# Mutations in a minibinder against an Aha1-like domain

The target is an Activator of Hsp90 ATPase homologue 1/2-like C-terminal domain-containing protein from unclassified Thermoplasmatales.

Target sequence: MKSTLKKGVTIKKRPEAVWKALTDPAMTKRWIMGLEVSSEWVAGGPITRKGFKDGNEIIHKGTIRSAEVLKTLQFTDFGMELGLYDTPENYTRITYNLSFNGSGTMLSVVEDHFNGNEKRYKDAEAFWEAVLSELKRTVES

Starting binder sequence: MKKTAQELLKEFLEKMKKQGKKLTKNEFAKEFFEYLENNPDYDPKKTSFSWSEFDEEDLEELLQ

Predicted complex (target, then binder):
């Protein structure tokens, strides 16, 4: 089983527009299935992602590992709905990297630390597949 | 007939391999970006792609 998920999307906008889509709660609601992402975006600080699906509250939480404006954003992630104990082993790590090539931005998403949880890996793979195209469309509109 | 970003990534990698072409990471990112965004068959609904399914051997043949 693969232990690291690596996905990308090309976006015909500058890194500033992509960064806003990753960090502005109003923007994140548009592409992350209605989830509002909130953080002060500083290392060691919290990040939350909250919303509703089918009348049930969805809450994800974690800690910012690093934030380098317009370049990289790394945080840990744990979903309250996963049915797992809230312990370090059950947090994945999500890394965004932005690369500007003069014409647009390539966004790379890496998620790892699935701790052998195949279902969580496959759910994450489907999740990123669904939302990264929405991110591109949202930023480019 | 529309092609997904994943299908276009596979096509791009095969083309580079057949040409014996080796690129830096930056060159790859720029050339692949242009291959996708200038492709009239590119499906605007299926625009994400994955590196997870590609063999590291194949990638090493193409990158410096």
């Amino acid at each position: 089983m693969k232990s690291t998920l690596k996905k990308g999307v090309t976006i015909k906008k500058r890194p500033e527009a992509v960064w806003k889509a990753l960090t502005d709660p109003a923007m994140t609601k548009r592409w992350i299935m209605g989830l509002e992402v909130s953080s002060e975006w500083v290392a060691g600080g919290p990040i939350t992602r909250k919303g509703f699906k089918d009348g049930n509250e969805i809450i994800h939480k974690g800690t910012i590992r690093s934030a380098e404006v317009l370049k990289t954003l790394q945080f840990t992630d744990f979903g309250m709905e996963l049915g797992l104990y809230d312990t370090p082993e059950n947090y994945t790590r999500i890394t965004y990297n932005l690369s500007f090539n003069g014409s647009g931005t390539m966004l790379s998403v890496v998620e790892d630390h699935f701790n052998g949880n195949e279902k969580r890996y496959k759910d994450a793979e489907a999740f990123w597949e669904a939302v990264l195209s929405e991110l591109k469309r949202t930023v480019e509109s | 007939m529309k092609k997904t970003a994943q299908e276009l990534l596979k096509e791009f990698l095969e083309k580079m391999k057949k040409q014996g072409k080796k690129l830096t990471k930056n060159e790859f990112a720029k050339e692949f970006f242009e291959y996708l965004e200038n492709n009239p068959d590119y499906d605007p609904k299926k625009t994400s792609f994955s590196w997870s399914e590609f063999d590291e051997e194949d990638l090493e043949e193409l990158l410096q």

All structures and binding effects here are computed rather than measured, and may be mistaken.

Variant 1. F33Y/E37F/S48H is applied to the starting binder, the initial working design. In the binder's second helix, F33 lies against target residues T10–K12 and S103–T105, while E37 hydrogen-bonds to target T10 and pairs with K136. Binder loop residue S48 hydrogen-bonds to target E129 and S133. The predicted outcome is a large loss of binding. The variant cannot be placed reliably, and crowding by any of the larger side chains could be responsible.

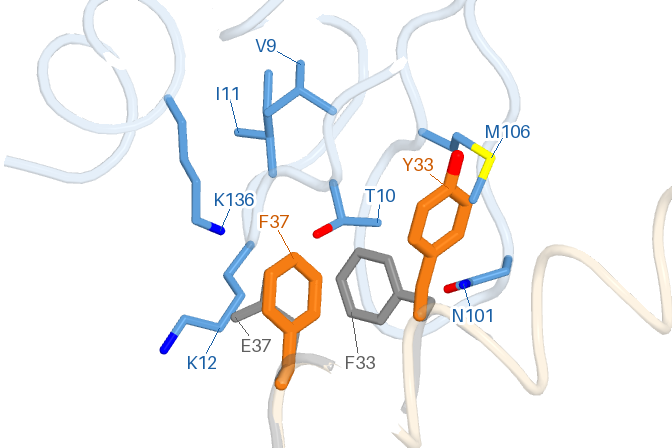
F33Y/E37F laid onto the earlier pose near target T10, K12 and K136, with old side chains gray, new ones orange and target residues blue. Here and below, any dashes link polar atoms that lie close in one sampled model; the text goes by what most predictions agree on, which may be fewer bonds.

Variant 2. F33T/E37N shortens the same two helix residues, removing the ring and the negative charge. As a result, predicted affinity decreases. T33 reaches only target T10 and N101, and N37 merely grazes target K12. Reduced surface coverage and the lost salt bridge are both plausible causes.

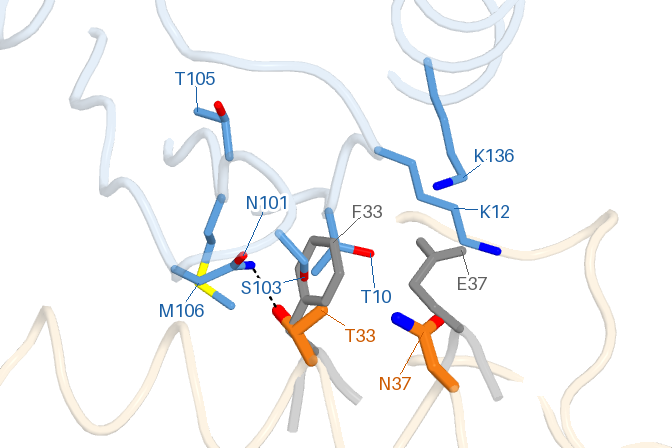
F33T/E37N with target T10, K12, N101 and K136.

Variant 3. K25Y/Y35F/S48T alters two binder helix residues with no steady target contact, along with the serine beside target E129, L132 and S133. The modelled complex is likely much looser than with the working design. No dependable binding geometry emerges, so contacts cannot identify the cause.

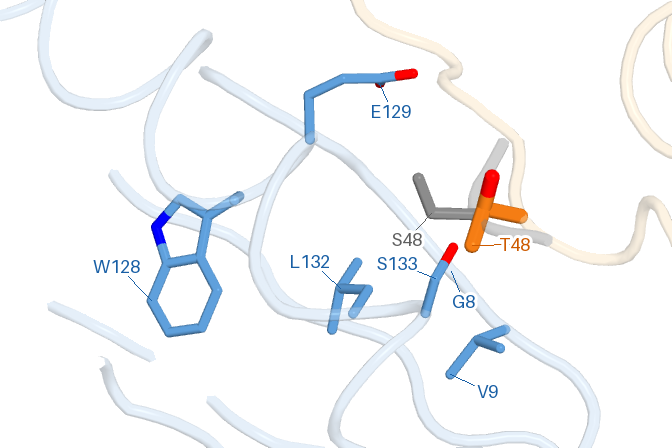
S48T with target E129, L132 and S133.

Variant 4. F33L/E34K replaces the ring beside target T10–K12 with a branched chain and reverses the charge of a residue that only brushes target S103. The outcome is a large predicted loss of binding, with no reliable placement. Leucine may fit the ring's site poorly, or the added positive charge may be unfavorable near target K12.

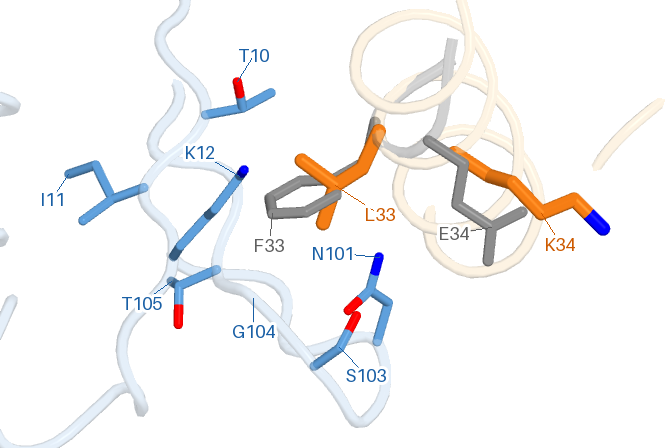
F33L/E34K with target T10, K12, S103 and G104.

Variant 5. S48T alone adds a methyl group to the binder serine that hydrogen-bonds to target E129 and S133. Predicted affinity increases, and this variant becomes the working design. T48 rests against target K7, E129 and L132 and hydrogen-bonds to the S133 backbone. Threonine probably fills the space between the target's strand and helix better while retaining a hydroxyl. The loss in variant 3 therefore seems to involve K25Y or Y35F.

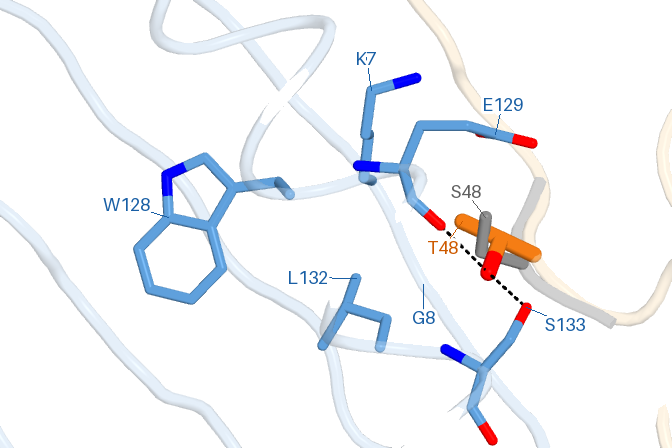
S48T with target K7, E129, L132 and S133.

Variant 6. N26Q/F33L lengthens a binder residue at the fringe of target S99 and replaces the ring lying on target T10–K12, N101, G104 and T105. The complex is predicted to be far looser than with the working design, and its geometry is uncertain. F33L, shared with variant 4, is the likelier cause.

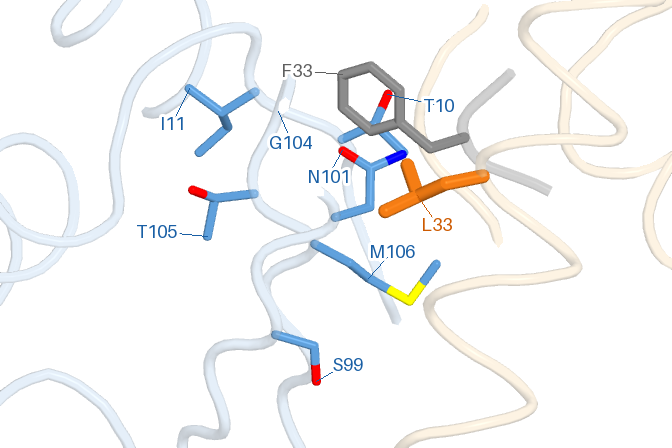
F33L with target T10, I11, N101 and T105.

Variant 7. N26S/E37N shortens the residue near target S99 and neutralizes the glutamate that contacts target T10, K12 and K136. The outcome is no real change in predicted binding, and the mutations are not kept. S26 has no steady contact, while N37 retains the T10 hydrogen bond and the K12 contact. The K136 salt bridge thus appears dispensable, which points to F33T as the main liability in variant 2.

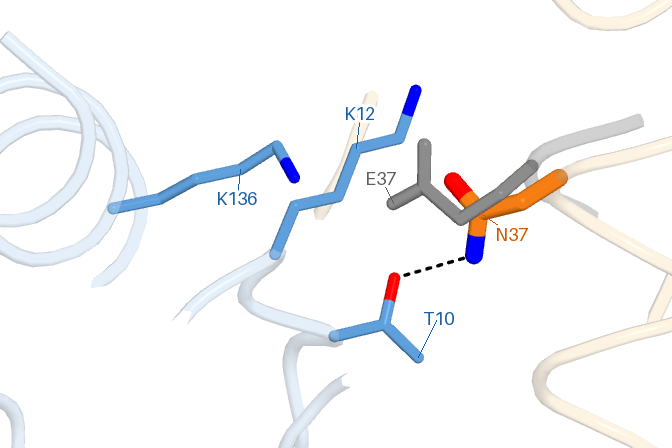
E37N with target T10, K12 and K136.

Variant 8. L36F/T48S/F49L enlarges the binder leucine touching target T10, restores serine at 48 and alters loop residue F49. That phenylalanine pairs backbone to backbone with target G8 and covers G8, V9 and M106. Predicted affinity falls sharply, with no trustworthy pose. The starting binder accommodates S48, so L36F and F49L are the stronger suspects. Glycine has no side chain, and a flat ring may cover it better than leucine does.

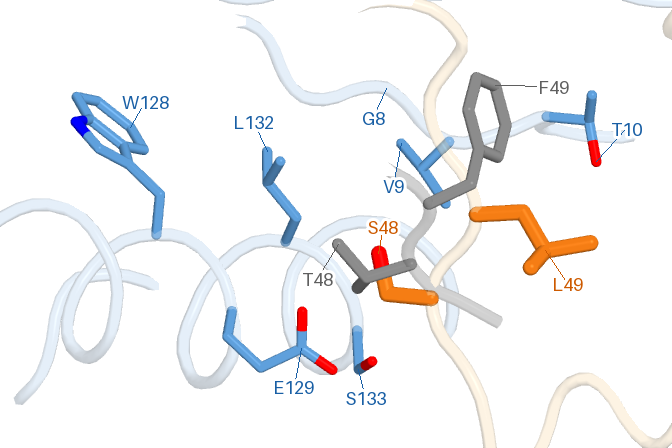
F49L/T48S laid onto the earlier pose near target G8, V9 and L132.

Variant 9. W51F shrinks the binder loop ring that lies against target K6, whose backbone this residue also hydrogen-bonds. The modelled complex is likely looser than with the working design. F51 preserves both interactions, so local contacts do not explain the decline. Farther away, binder L36 and E37 lose hold of target T10, suggesting a shift of the helix.

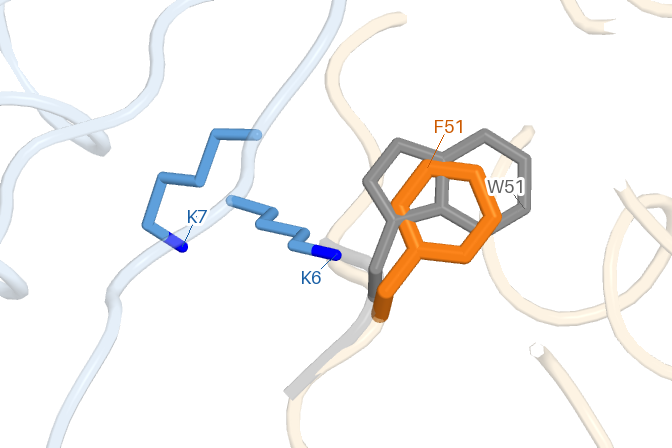
W51F with target K6 and K7.

Variant 10. F33L/T47E/S50Y combines the leucine substitution with mutations of binder T47, which touches target K136, and S50, which hydrogen-bonds to the target K6 backbone. The predicted outcome is a large loss of binding, without a credible pose. This is consistent with leucine being unsuitable at 33, although that mutation is never tested alone.

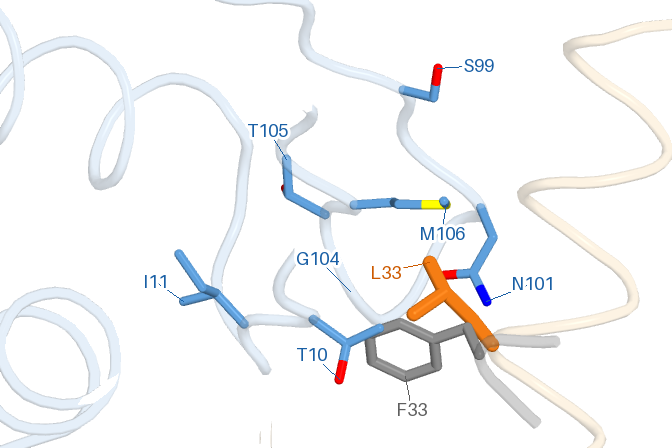
F33L with target T10, I11, G104 and T105.

Variant 11. T48R/F49D puts charges in place of the binder threonine against target L132 and the ring over target G8, V9 and M106. Computed affinity drops steeply, and the binder has no well-defined position. Both charges would probably be costly to bury on this largely nonpolar patch.

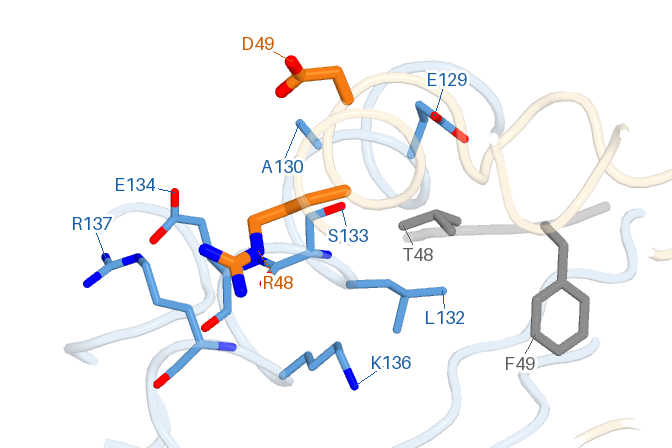
T48R/F49D laid onto the earlier pose near target E129, L132 and S133.

Variant 12. N26D/A29S/S50E alters binder N26 near target S99, A29 against target M106, and S50, which bonds to the target K6 backbone. The complex is predicted to be looser than with the working design. D26 makes no steady contact, S29 only skims M106, and binder F28 and F32 lose their M106 contacts. E50 forms a salt bridge with target K7 but approaches target E125. Repulsion there, or poorer coverage of the methionine, may outweigh the new pairing.

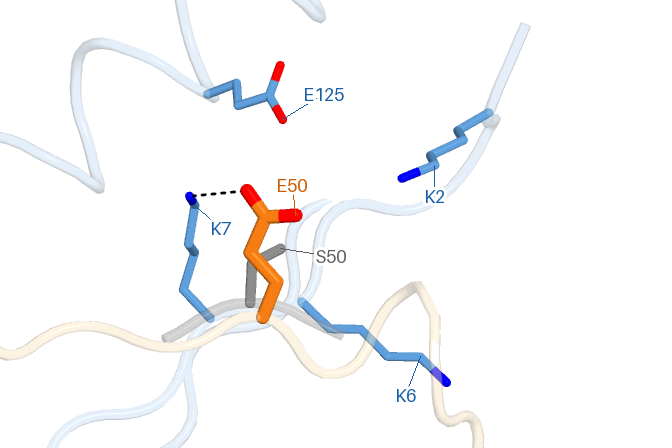
S50E with target K6, K7 and E125.

Variant 13. E34D/T47A/W51F shortens binder E34, which has no steady contact, trims T47 beside target K136 and again replaces the tryptophan on target K6. The outcome is a predicted gain in binding, and all three mutations enter the working design. D34 hydrogen-bonds to target N101, while A47 and F51 maintain their predecessors' contacts. Binder F33 gains target M106, and binder E37 forms a salt bridge with target K12. Because W51F alone was unfavorable, the benefit probably comes from E34D, T47A or the combination.

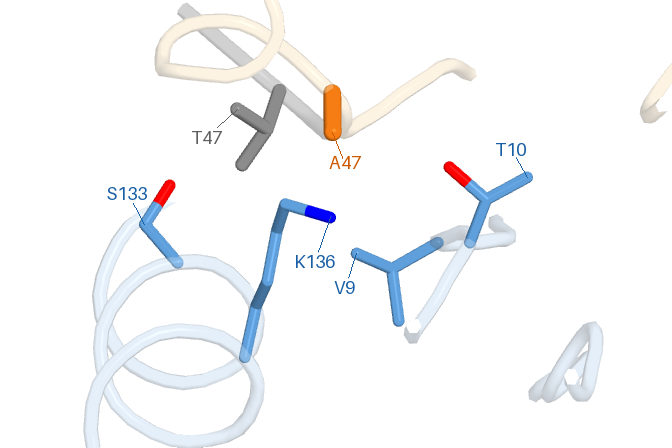
T47A with target V9, T10, S133 and K136.

Variant 14. E37K/F49N/F51N reverses the binder charge paired with target K12 and substitutes amides for the rings on target G8 and K6. As a result, predicted affinity decreases greatly. No pose is reliable, but repulsion from K12 and lost nonpolar coverage of the target strand could each contribute.

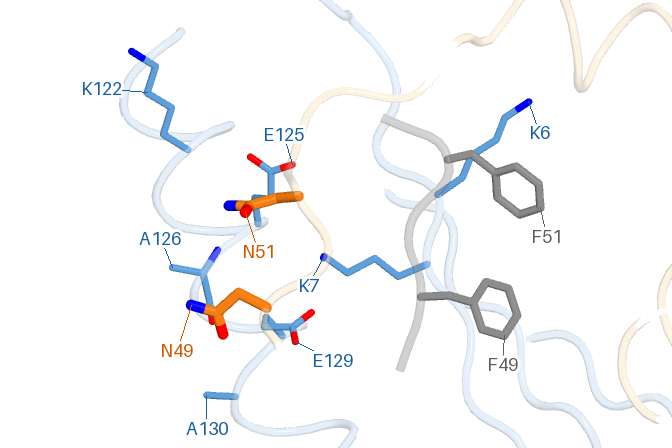
F49N/F51N laid onto the earlier pose near target K6, K7, E125 and E129.

Variant 15. N26F/A29E/F51S replaces binder N26, now hydrogen-bonded to target S99, A29 on target M106, and F51 on target K6. The modelled complex is likely no different in strength from that of the working design, which is retained. F26 meets target N101, and E29 bonds to S99 while touching M106, but S51 makes only slight contact with K6. Gains along the helix may offset a loss in the loop.

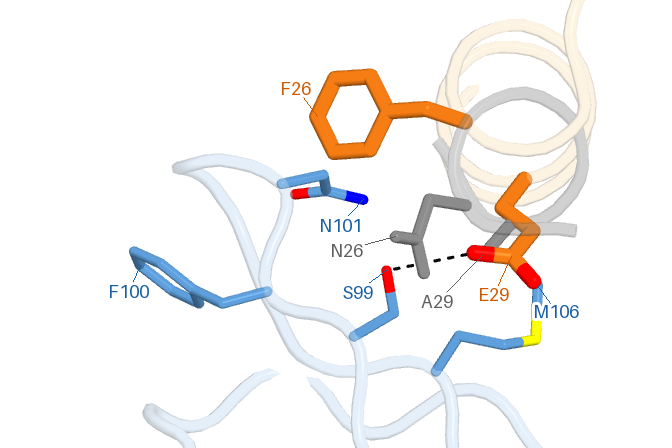
A29E/N26F with target S99, N101 and M106.

Variant 16. A29D/L62V changes the binder alanine on target M106 and a third-helix leucine with no steady target contact. The outcome is a gain in predicted binding, and both mutations are kept. D29 spans target S99 and M106, and binder K25 now touches target N97 and hydrogen-bonds to S108, although binder F32 loses M106. V62 stays off the interface. Wider coverage of the target's sheet is a plausible reason, but an indirect effect of L62V cannot be excluded.

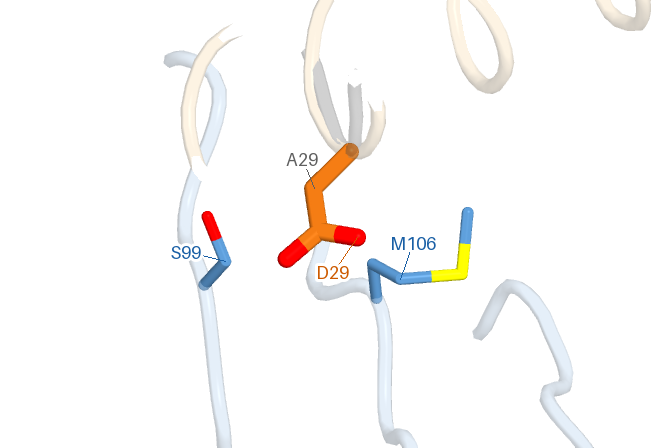
A29D with target S99 and M106.

Variant 16 is the best design overall. It carries A29D/E34D/T47A/S48T/W51F/L62V, has a confidently modelled interface and is predicted to bind far better than the starting binder.

Final binder sequence: MKKTAQELLKEFLEKMKKQGKKLTKNEFDKEFFDYLENNPDYDPKKATFSFSEFDEEDLEEVLQ

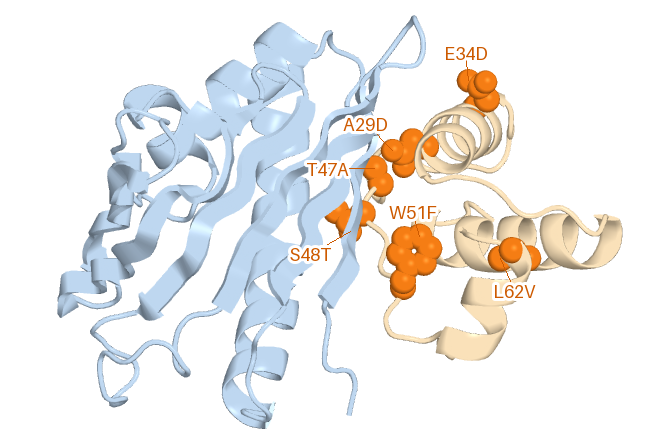
The final complex, with the target pale blue, the binder pale orange and side chains that differ from the start as orange spheres.

The predictions favor a binder that lays a helix across the target's sheet and runs a loop along the strand at K6–G8. In the helix, phenylalanine at 33 covers target T10, N101, G104, T105 and M106. Polar residues flank it: K25 reaches target S108, D29 lies on S99 and M106, and D34 bonds to N101. Position 37 accepts glutamate or asparagine beside target K12.

In the loop, the backbones of binder 49 and 51 pair with target G8 and K6, and phenylalanine at 49 covers G8 and M106. Threonine at 48, against target L132 and S133, is the only predicted improvement isolated to a single mutation. Alanine suffices at 47, and the preference at 51 depends on the accompanying mutations.

The predictions argue against replacing F33 or F49, placing bulky or charged residues at 48, putting lysine at 34 or 37, and bringing an acid at 50 close to target E125. These cautions come from combined mutations, so their individual costs remain uncertain.